Designing a minibinder for the methyltransferase RsmD

An arginine on one strand of the target meets both an aromatic ring and acidic side chains from a binder helix. It belongs to an arginine-rich site on the 16S rRNA (guanine(966)-N(2))-methyltransferase RsmD, paired here with a 93-residue minibinder. All structures and binding effects below are computed, and none has been tested experimentally.

Target sequence: MTRIIGGNVGGRRIQAPPGGSTRPTSDRVREALFSALESQLGTLAGRRFLDLYAGSGAVGLEARSRGAATVTLVEQDRAVAGLIRGNCRSLGLSNVTVVQQAVERWAGRPSGDVAFDAVFADPPYLVAADVVAAVLVTLAEHGHLAPAALMVLERSRRDPAWTWPQGFRELRARRYGETMLWYGLAP

Starting binder sequence: NLQQVERQLEQLRQRLRQLVRQAGRNPDDYHFNLGVRPQAPDEEGDDGDGNLLLGAAPRNPRDTPAPLLDQLYDEIDAFKKEFREQRRRQQQQ

Computed backbone of the complex, before any changes:
Amino acid sequence: MTRIIGGNVGGRRIQAPPGGSTRPTSDRVREALFSALESQLGTLAGRRFLDLYAGSGAVGLEARSRGAATVTLVEQDRAVAGLIRGNCRSLGLSNVTVVQQAVERWAGRPSGDVAFDAVFADPPYLVAADVVAAVLVTLAEHGHLAPAALMVLERSRRDPAWTWPQGFRELRARRYGETMLWYGLAP
Amino acid sequence: NLQQVERQLEQLRQRLRQLVRQAGRNPDDYHFNLGVRPQAPDEEGDDGDGNLLLGAAPRNPRDTPAPLLDQLYDEIDAFKKEFREQRRRQQQQ
Repeated sequence: MTRIIGGNVGGRRIQAPPGGSTRPTSDRVREALFSALESQLGTLAGRRFLDLYAGSGAVGLEARSRGAATVTLVEQDRAVAGLIRGNCRSLGLSNVTVVQQAVERWAGRPSGDVAFDAVFADPPYLVAADVVAAVLVTLAEHGHLAPAALMVLERSRRDPAWTWPQGFRELRARRYGETMLWYGLAP
Repeated sequence: NLQQVERQLEQLRQRLRQLVRQAGRNPDDYHFNLGVRPQAPDEEGDDGDGNLLLGAAPRNPRDTPAPLLDQLYDEIDAFKKEFREQRRRQQQQ
């Protein structure tokens, strides 16, 4: 069982998919992530947050609990997307949008004048680095990313070093056991 | 030396604030996180910048032009580059 760590619904538990990713974001890594996001941005208040490859939604729902103005979670799997929606109802969270679609297809849709200020991506092992890079470029090209949007990519320590695509600015990388968080900025 | 690092970070802060003013904006509408971040027990940091955590963000993300953000981060990147060079020289002594 996964829990929300902080914010308005901190301490509340959420349901996670059975047999999901072999490296789900742990409570420790999620805590470090949000400490970094809040330090970089000053606050999540007023910010629009995007959770790509959302899984249980732990990261996106954490962002909402900590005050993000809106959160969009993109998850391809119908059962998992349903589970995220159930978690939202259980927590009583509003301003959360769950999109059941492949991230690669969703990124190519028009933004509808919604530009995200912070993006977290935890792609499954099968998604190649080139595909992830293409998704990020597509998001930028289709207006999904605010200027200098804070980008965070979760990878395995065992993966080759991540390189941000052209136009993105590298900030830093941090390792927590087998997990790497790569931080960057959108064009 | 912490005192030297703190002086350098204050100089960076003043440069960033001036860039905001030159763009016709109020520096108090910006969050500048300029510091050295302690490493968590199970965290491994980037050795290149000595655990610097340098960030700039508008308090209202809807009101800031992209060129200003680029200027702020160009200045931050220049500072990081100089800081890495300075540390490398000191380690060679």

Each design makes substitutions in the best design so far, which at first is the starting binder.

Q: Binder loop residue Glu44 forms a salt bridge and a backbone hydrogen bond with target Arg175. Is E44R predicted to enhance binding?

A: No, predicted binding falls sharply, and the binder has no reliable placement. Putting a positive charge beside Arg175 probably turns attraction into repulsion.

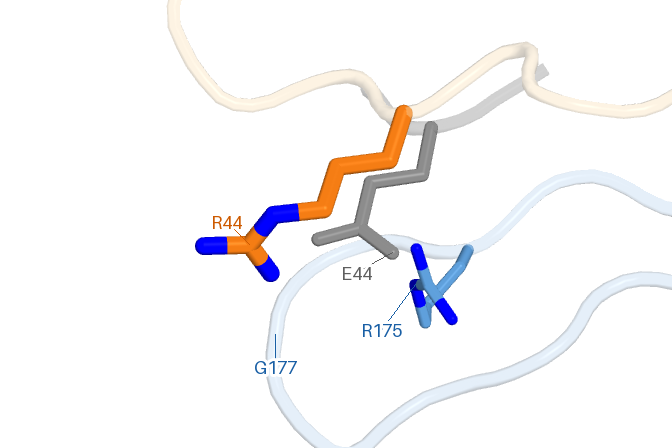
E44R beside target Arg175 and Gly177, with the old side chain gray, the new one orange and target residues blue. In every panel, a dashed line is a polar contact in that particular model; the discussion ignores those that don't recur across predictions.

Q: Pro58, in the binder's second strand, hydrogen bonds through its backbone to target Arg47. How would you characterise the outcome of P58Y?

A: Predicted binding is greatly impaired, and the arrangement of the complex becomes uncertain. Proline may hold the backbone in a shape that bulky tyrosine cannot preserve.

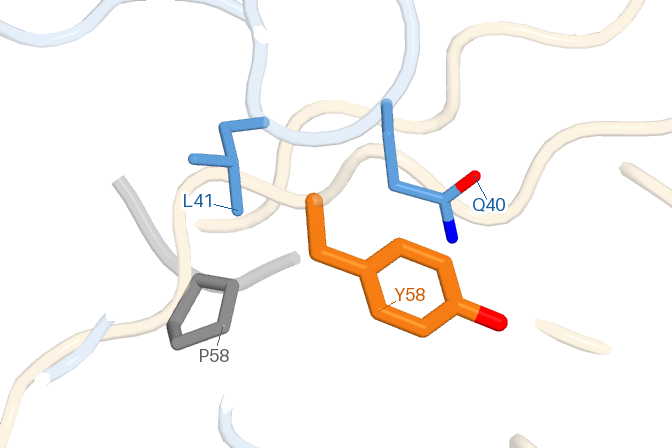
P58Y overlaid on the earlier design's pose, near target Gln40 and Leu41.

Q: Binder loop residue Arg62 forms a salt bridge with target Asp117, hydrogen bonds to the Ala115 backbone and lies against the like-charged Arg48. What is the expected effect of R62F?

A: It is expected to diminish binding severely, with no clear docking position. Losing the polar contacts apparently outweighs any relief from repulsion.

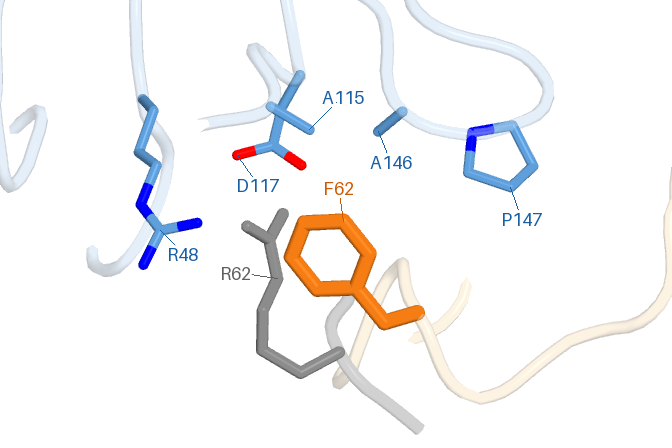
R62F with target Arg48, Ala115 and Asp117.

Q: Binder loop residue Glu43 rests against target Arg174 and Tyr176, pairing with the arginine's charge. Does the E43R variant bind less well than the best design so far?

A: Yes, far less well in the prediction, which gives no dependable complex. A positive side chain is probably repelled by this run of target arginines.

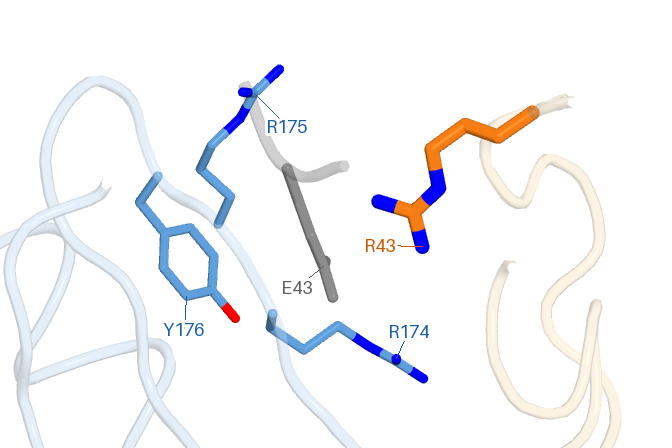
E43R overlaid on the earlier design's pose, with target Arg174, Arg175 and Tyr176.

Q: Ala56, in the binder's second strand, just grazes target Gln40. What does A56V do to the strength of the complex?

A: It is predicted to strengthen it greatly, and A56V is carried forward. Valine still only grazes Gln40, while binder Glu43 gains a hydrogen bond to target Tyr176. These contacts hardly explain so large a gain. Valine favors strand conformations, so it may steady the binder's own structure.

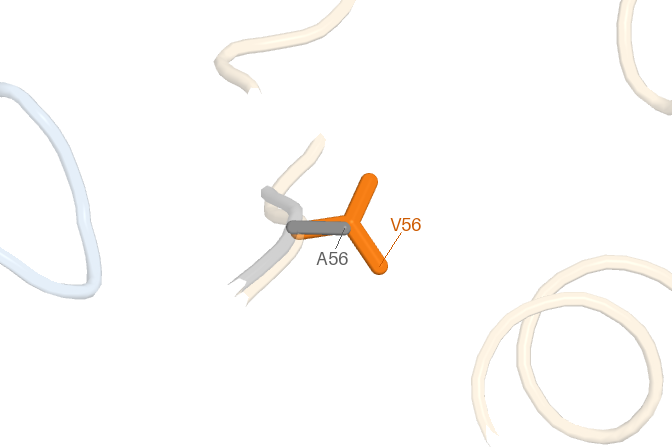
A56V, with no target residue near enough to be drawn.

Q: Next along that strand, binder Ala57 sits against target Leu41. Would the A57L variant bind more weakly than the best design so far, or more strongly?

A: Much more weakly, the prediction suggests, with no settled placement. There may be room here for little more than alanine's methyl group.

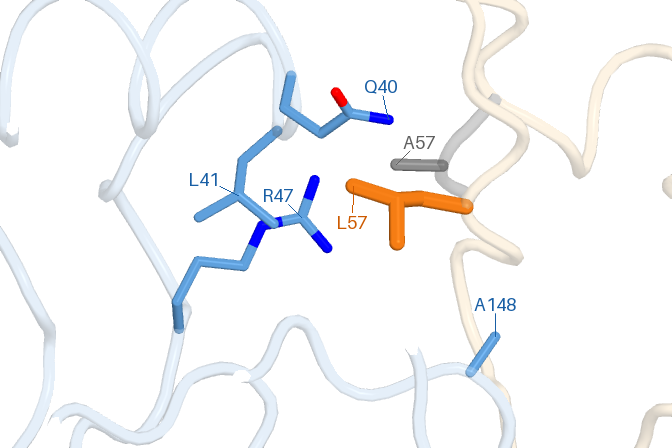
A57L among target Gln40, Leu41, Arg47 and Ala148.

Q: Binder Gly55, also in the second strand, makes only faint contact with target Gln40. Does G55S enhance binding?

A: No, it greatly reduces predicted binding and leaves the binder's position in doubt. The faint contact does not explain this, though the strand may need glycine's small size or backbone freedom.

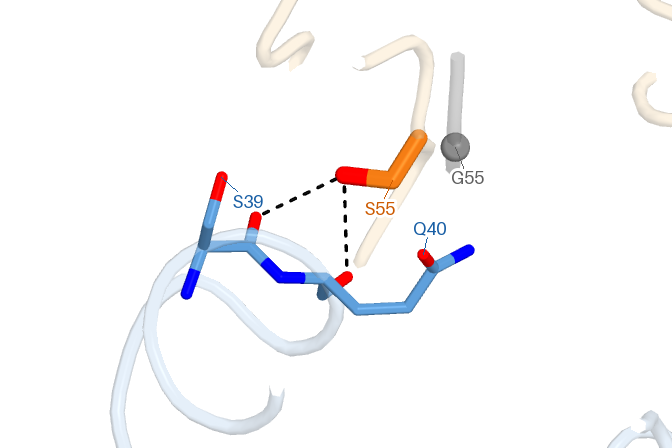
G55S beside target Ser39 and Gln40.

Q: In the binder's loop, Asp42 pairs with target Arg28, and Glu43 engages target Arg174 and Tyr176. Lys80, in the binder's second helix, brushes target Leu171. How would you describe the outcome of D42E/E43D/K80L?

A: Computed binding is badly impaired. Glu42 keeps the salt bridge, Asp43 scarcely reaches Arg174, and Leu80 has no lasting target contact. Binder Glu44 also loses its backbone hydrogen bond to target Arg175, and binder Leu53 comes away from target Arg172. The loop may have shifted, but no single substitution can be blamed.

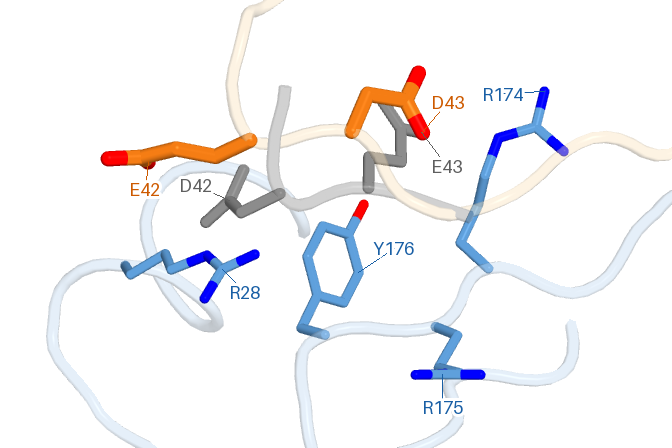
D42E/E43D with target Arg28, Arg174, Arg175 and Tyr176.

Q: Tyr73, in the binder's second helix, hydrogen bonds to target Gln40 and lies against Arg169 and Leu185. What effect should we expect from Y73V?

A: It is expected to diminish binding greatly, and no trustworthy complex emerges. Valine is probably too short to fill this space, and it suits a helix poorly.

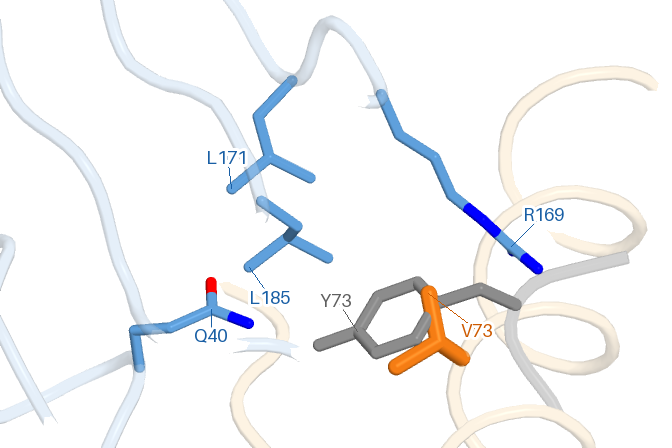
Y73V facing target Gln40, Arg169, Leu171 and Leu185.

Q: In the binder's first strand, His31 hydrogen bonds to the backbone of target Ser39 and touches Leu41 and Gly42. Binder Leu34 has no consistent target contact, and binder Gly55 skims target Gln40. Does H31K/L34F/G55D bind less well than the best design so far?

A: Yes, it is predicted to bind far less well, with no well-defined placement. Replacing Gly55 may contribute, given the serine result, but the three effects cannot be separated.

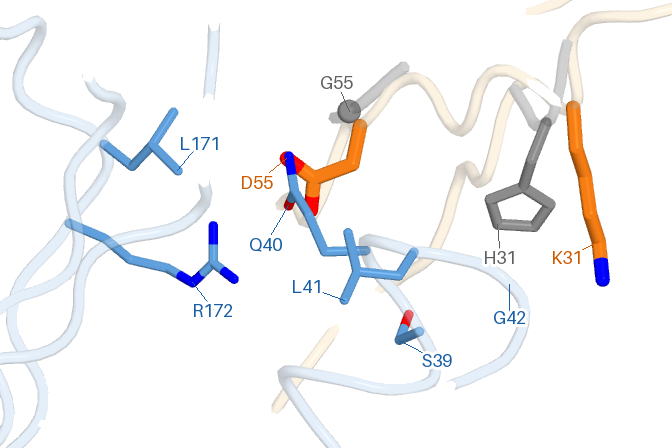
H31K/G55D overlaid on the earlier design's pose, near target Ser39, Gln40, Leu41 and Gly42.

Q: Binder Tyr73 still spans target Gln40, Arg169 and Leu185. What does Y73E do to the strength of the complex?

A: It greatly weakens the modelled complex, whose geometry becomes unreliable. Glutamate could in principle pair with Arg169, but this position seems to need a sizeable nonpolar surface against Leu185 and the arginine's hydrocarbon stem.

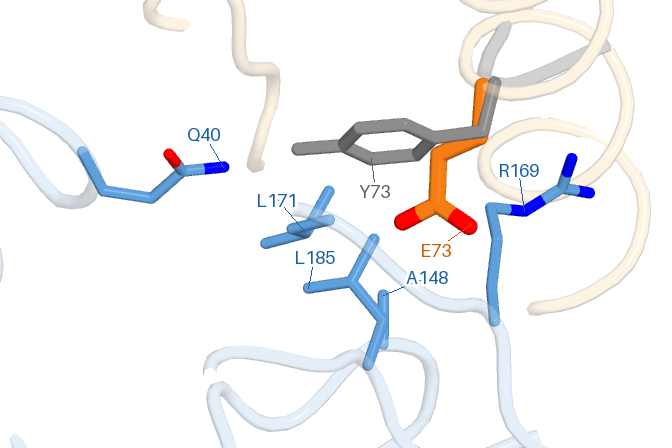
Y73E overlaid on the earlier design's pose, with target Gln40, Arg169 and Leu185.

Q: Asp70, in the binder's second helix, makes a salt bridge and a backbone hydrogen bond with target Arg169. Would D70F make binding weaker or stronger?

A: Stronger, according to the prediction, so D70F joins A56V. Phe70 lies against target Arg169, Leu185 and Ala186. Binder Ala66 now reaches target Pro187, and binder Tyr73 settles against target Gln40 and Leu171, although binder His31, Leu53 and Leu69 lose some contact. Covering this largely nonpolar patch seems worth more than the salt bridge.

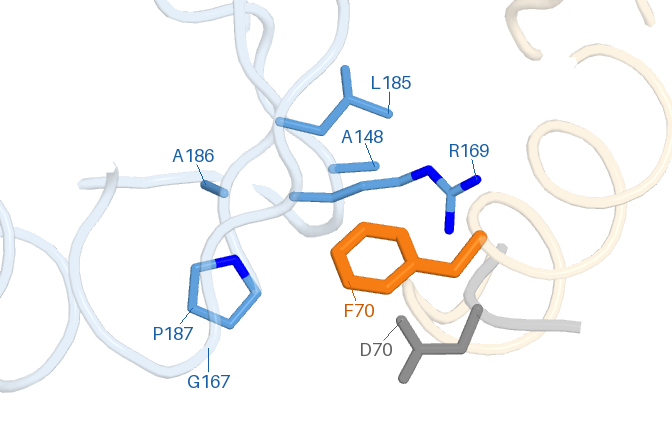
D70F with target Arg169, Leu185, Ala186 and Pro187.

Q: Binder Ala57 remains against target Leu41. Does A57Q enhance binding?

A: No, predicted binding drops steeply. Gln57 still touches Leu41, but despite some gains elsewhere, binder His31 loses target Gly42, binder Phe70 loses target Leu185, and binder Glu43 loses its hydrogen bond to target Tyr176. As with leucine, extra bulk may push the partners out of alignment.

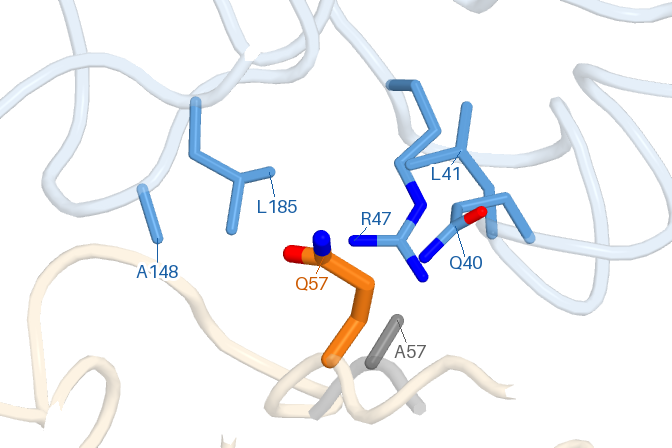
A57Q near target Gln40, Leu41 and Arg47.

Q: Asp77, in the binder's second helix, forms a salt bridge with target Arg169. How would you characterise the outcome of D77L?

A: Predicted binding is impaired. Leu77 only brushes target Glu170 and Leu171. Binder Tyr73 loses its hydrogen bond to target Gln40, and binder Phe70 trades target Leu185 for Ala148 and Pro187. Unlike Phe70, leucine here seems to find little packing to repay the lost charge pair.

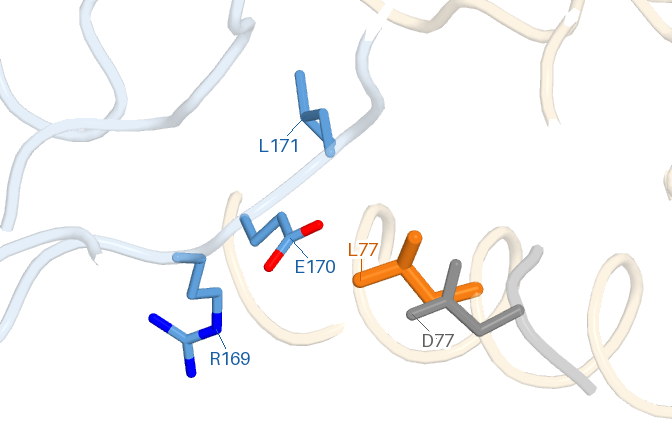
D77L beside target Arg169, Glu170 and Leu171.

Q: Binder Ala57 touches target Leu41, the backbone of binder Pro58 hydrogen bonds to target Arg47, and binder loop residue Pro61 rests on target Arg47 and Asp117. What is the expected effect of A57F/P58G/P61G?

A: It is expected to diminish binding greatly. Phe57 contacts target Leu41 and Gly42, but both glycines merely skim Arg47, and binder His31, Glu43 and Tyr73 lose contacts. Crowding at position 57 and a looser backbone are both plausible causes, which this design cannot tell apart.

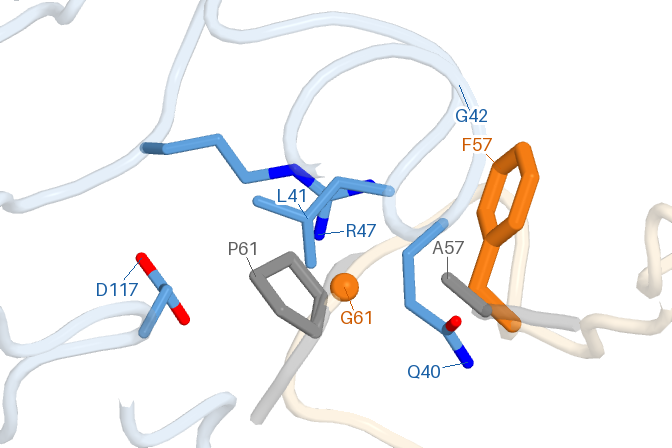
A57F/P61G with target Leu41, Gly42, Arg47 and Asp117.

Q: Leu69, in the binder's second helix, leans on target Ala148. Does the L69Q variant bind less well than the best design so far?

A: No, it is predicted to bind about as well, and Leu69 stays. Glutamine keeps the Ala148 contact, which suggests that a strictly hydrophobic side chain is unnecessary here.

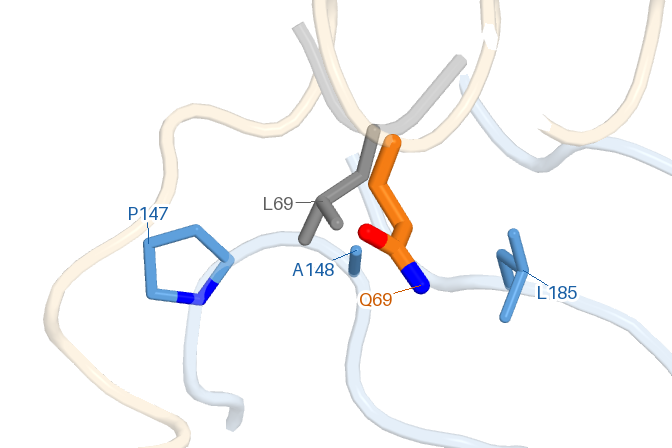
L69Q near target Pro147, Ala148 and Leu185.

Q: Binder Glu43 has a salt bridge to target Arg174 and a hydrogen bond to target Tyr176. What does E43Q do to the strength of the complex?

A: Nothing notable in the prediction, and Glu43 is retained. Glutamine gives up both interactions and only grazes Arg174, so they appear dispensable in this design. The earlier harm from arginine therefore more likely reflects its positive charge or size than the missing acid.

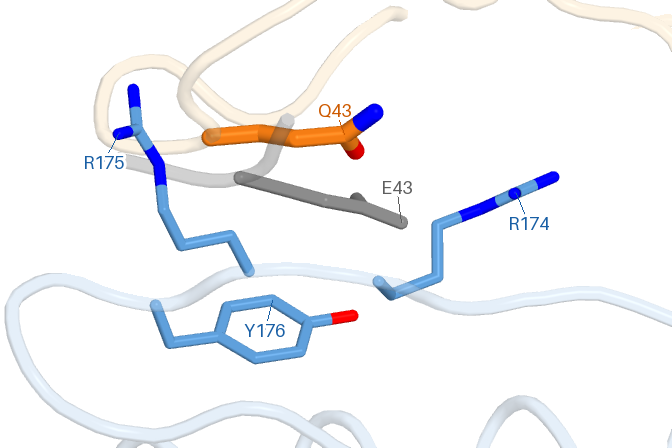
E43Q beside target Arg174, Arg175 and Tyr176.

Q: Binder loop residue Asp49 pairs with target Arg174, and binder Tyr73 contacts target Gln40, Arg169, Leu171 and Leu185. Glu82, in the binder's second helix, has no persistent target contact. Would D49L/Y73M/E82Q bind more weakly than the best design so far, or more strongly?

A: More strongly, by prediction, and all three substitutions are kept. Leu49 lies against target Arg172, Met73 keeps contact with target Arg169 and Leu185, and Gln82 still has no steady partner. Binder His31 gains hydrogen bonds to the backbone of target Ser39 and Gly42, and binder Asn33 bonds to Ser39, while binder Ala66 and Phe70 lose some packing. Methionine may supply the nonpolar reach that valine and glutamate lack, but the credit belongs to the group.

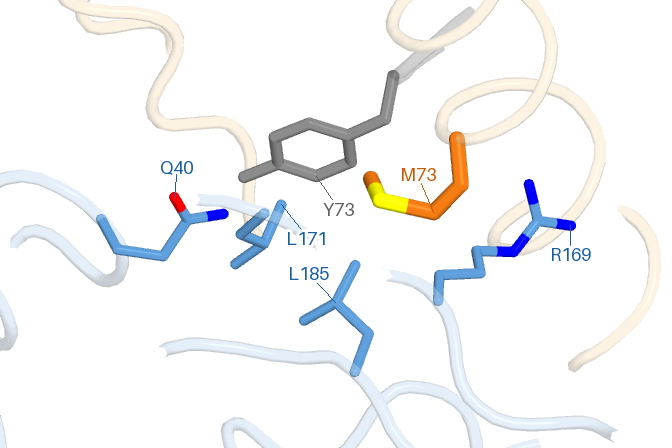
Y73M with target Gln40, Arg169, Leu171 and Leu185.

The best design overall carries D49L/A56V/D70F/Y73M/E82Q. It is predicted to bind far better than the starting binder, and its interface is modelled with confidence.

Final binder sequence: NLQQVERQLEQLRQRLRQLVRQAGRNPDDYHFNLGVRPQAPDEEGDDGLGNLLLGVAPRNPRDTPAPLLFQLMDEIDAFKKQFREQRRRQQQQ

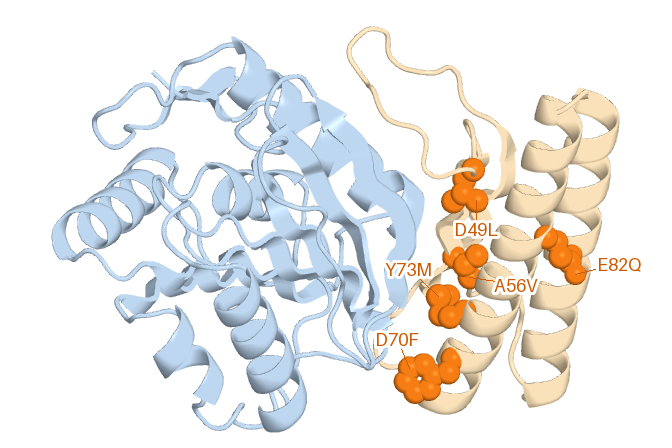
The whole final complex, with the target pale blue, the binder pale orange and side chains that differ from the start as orange spheres.

The predictions favor a binder with an acidic loop facing the target's arginines: binder Asp42 meets Arg28, Glu44 meets Arg175, and Asp47 meets Arg172 and Arg174. Not every acid is needed, since position 43 accepts glutamine and the best design has leucine at 49, but arginine at 43 or 44 is strongly disfavored. Opposite target Asp117 the charges reverse, and binder Arg62 is much preferred to phenylalanine.

Near target Ser39 to Gly42, the best design places His31 and Asn33 as hydrogen bonding partners. In the binder's second strand, the predictions favor small Gly55 and Ala57, branched Val56 and rigid Pro58. Every design with added bulk at 55, 57 or 58 fares far worse.

On the binder's second helix, the predictions favor phenylalanine at 70, which ends up against target Pro147 and Pro187, and a long, largely nonpolar side chain at 73 against target Arg169 and Leu185. They also favor an acid at 77 to pair with Arg169, while position 69 takes leucine or glutamine about equally. The changes they disfavor here are a short or acidic side chain at 73 and trading the charge at 77 for leucine.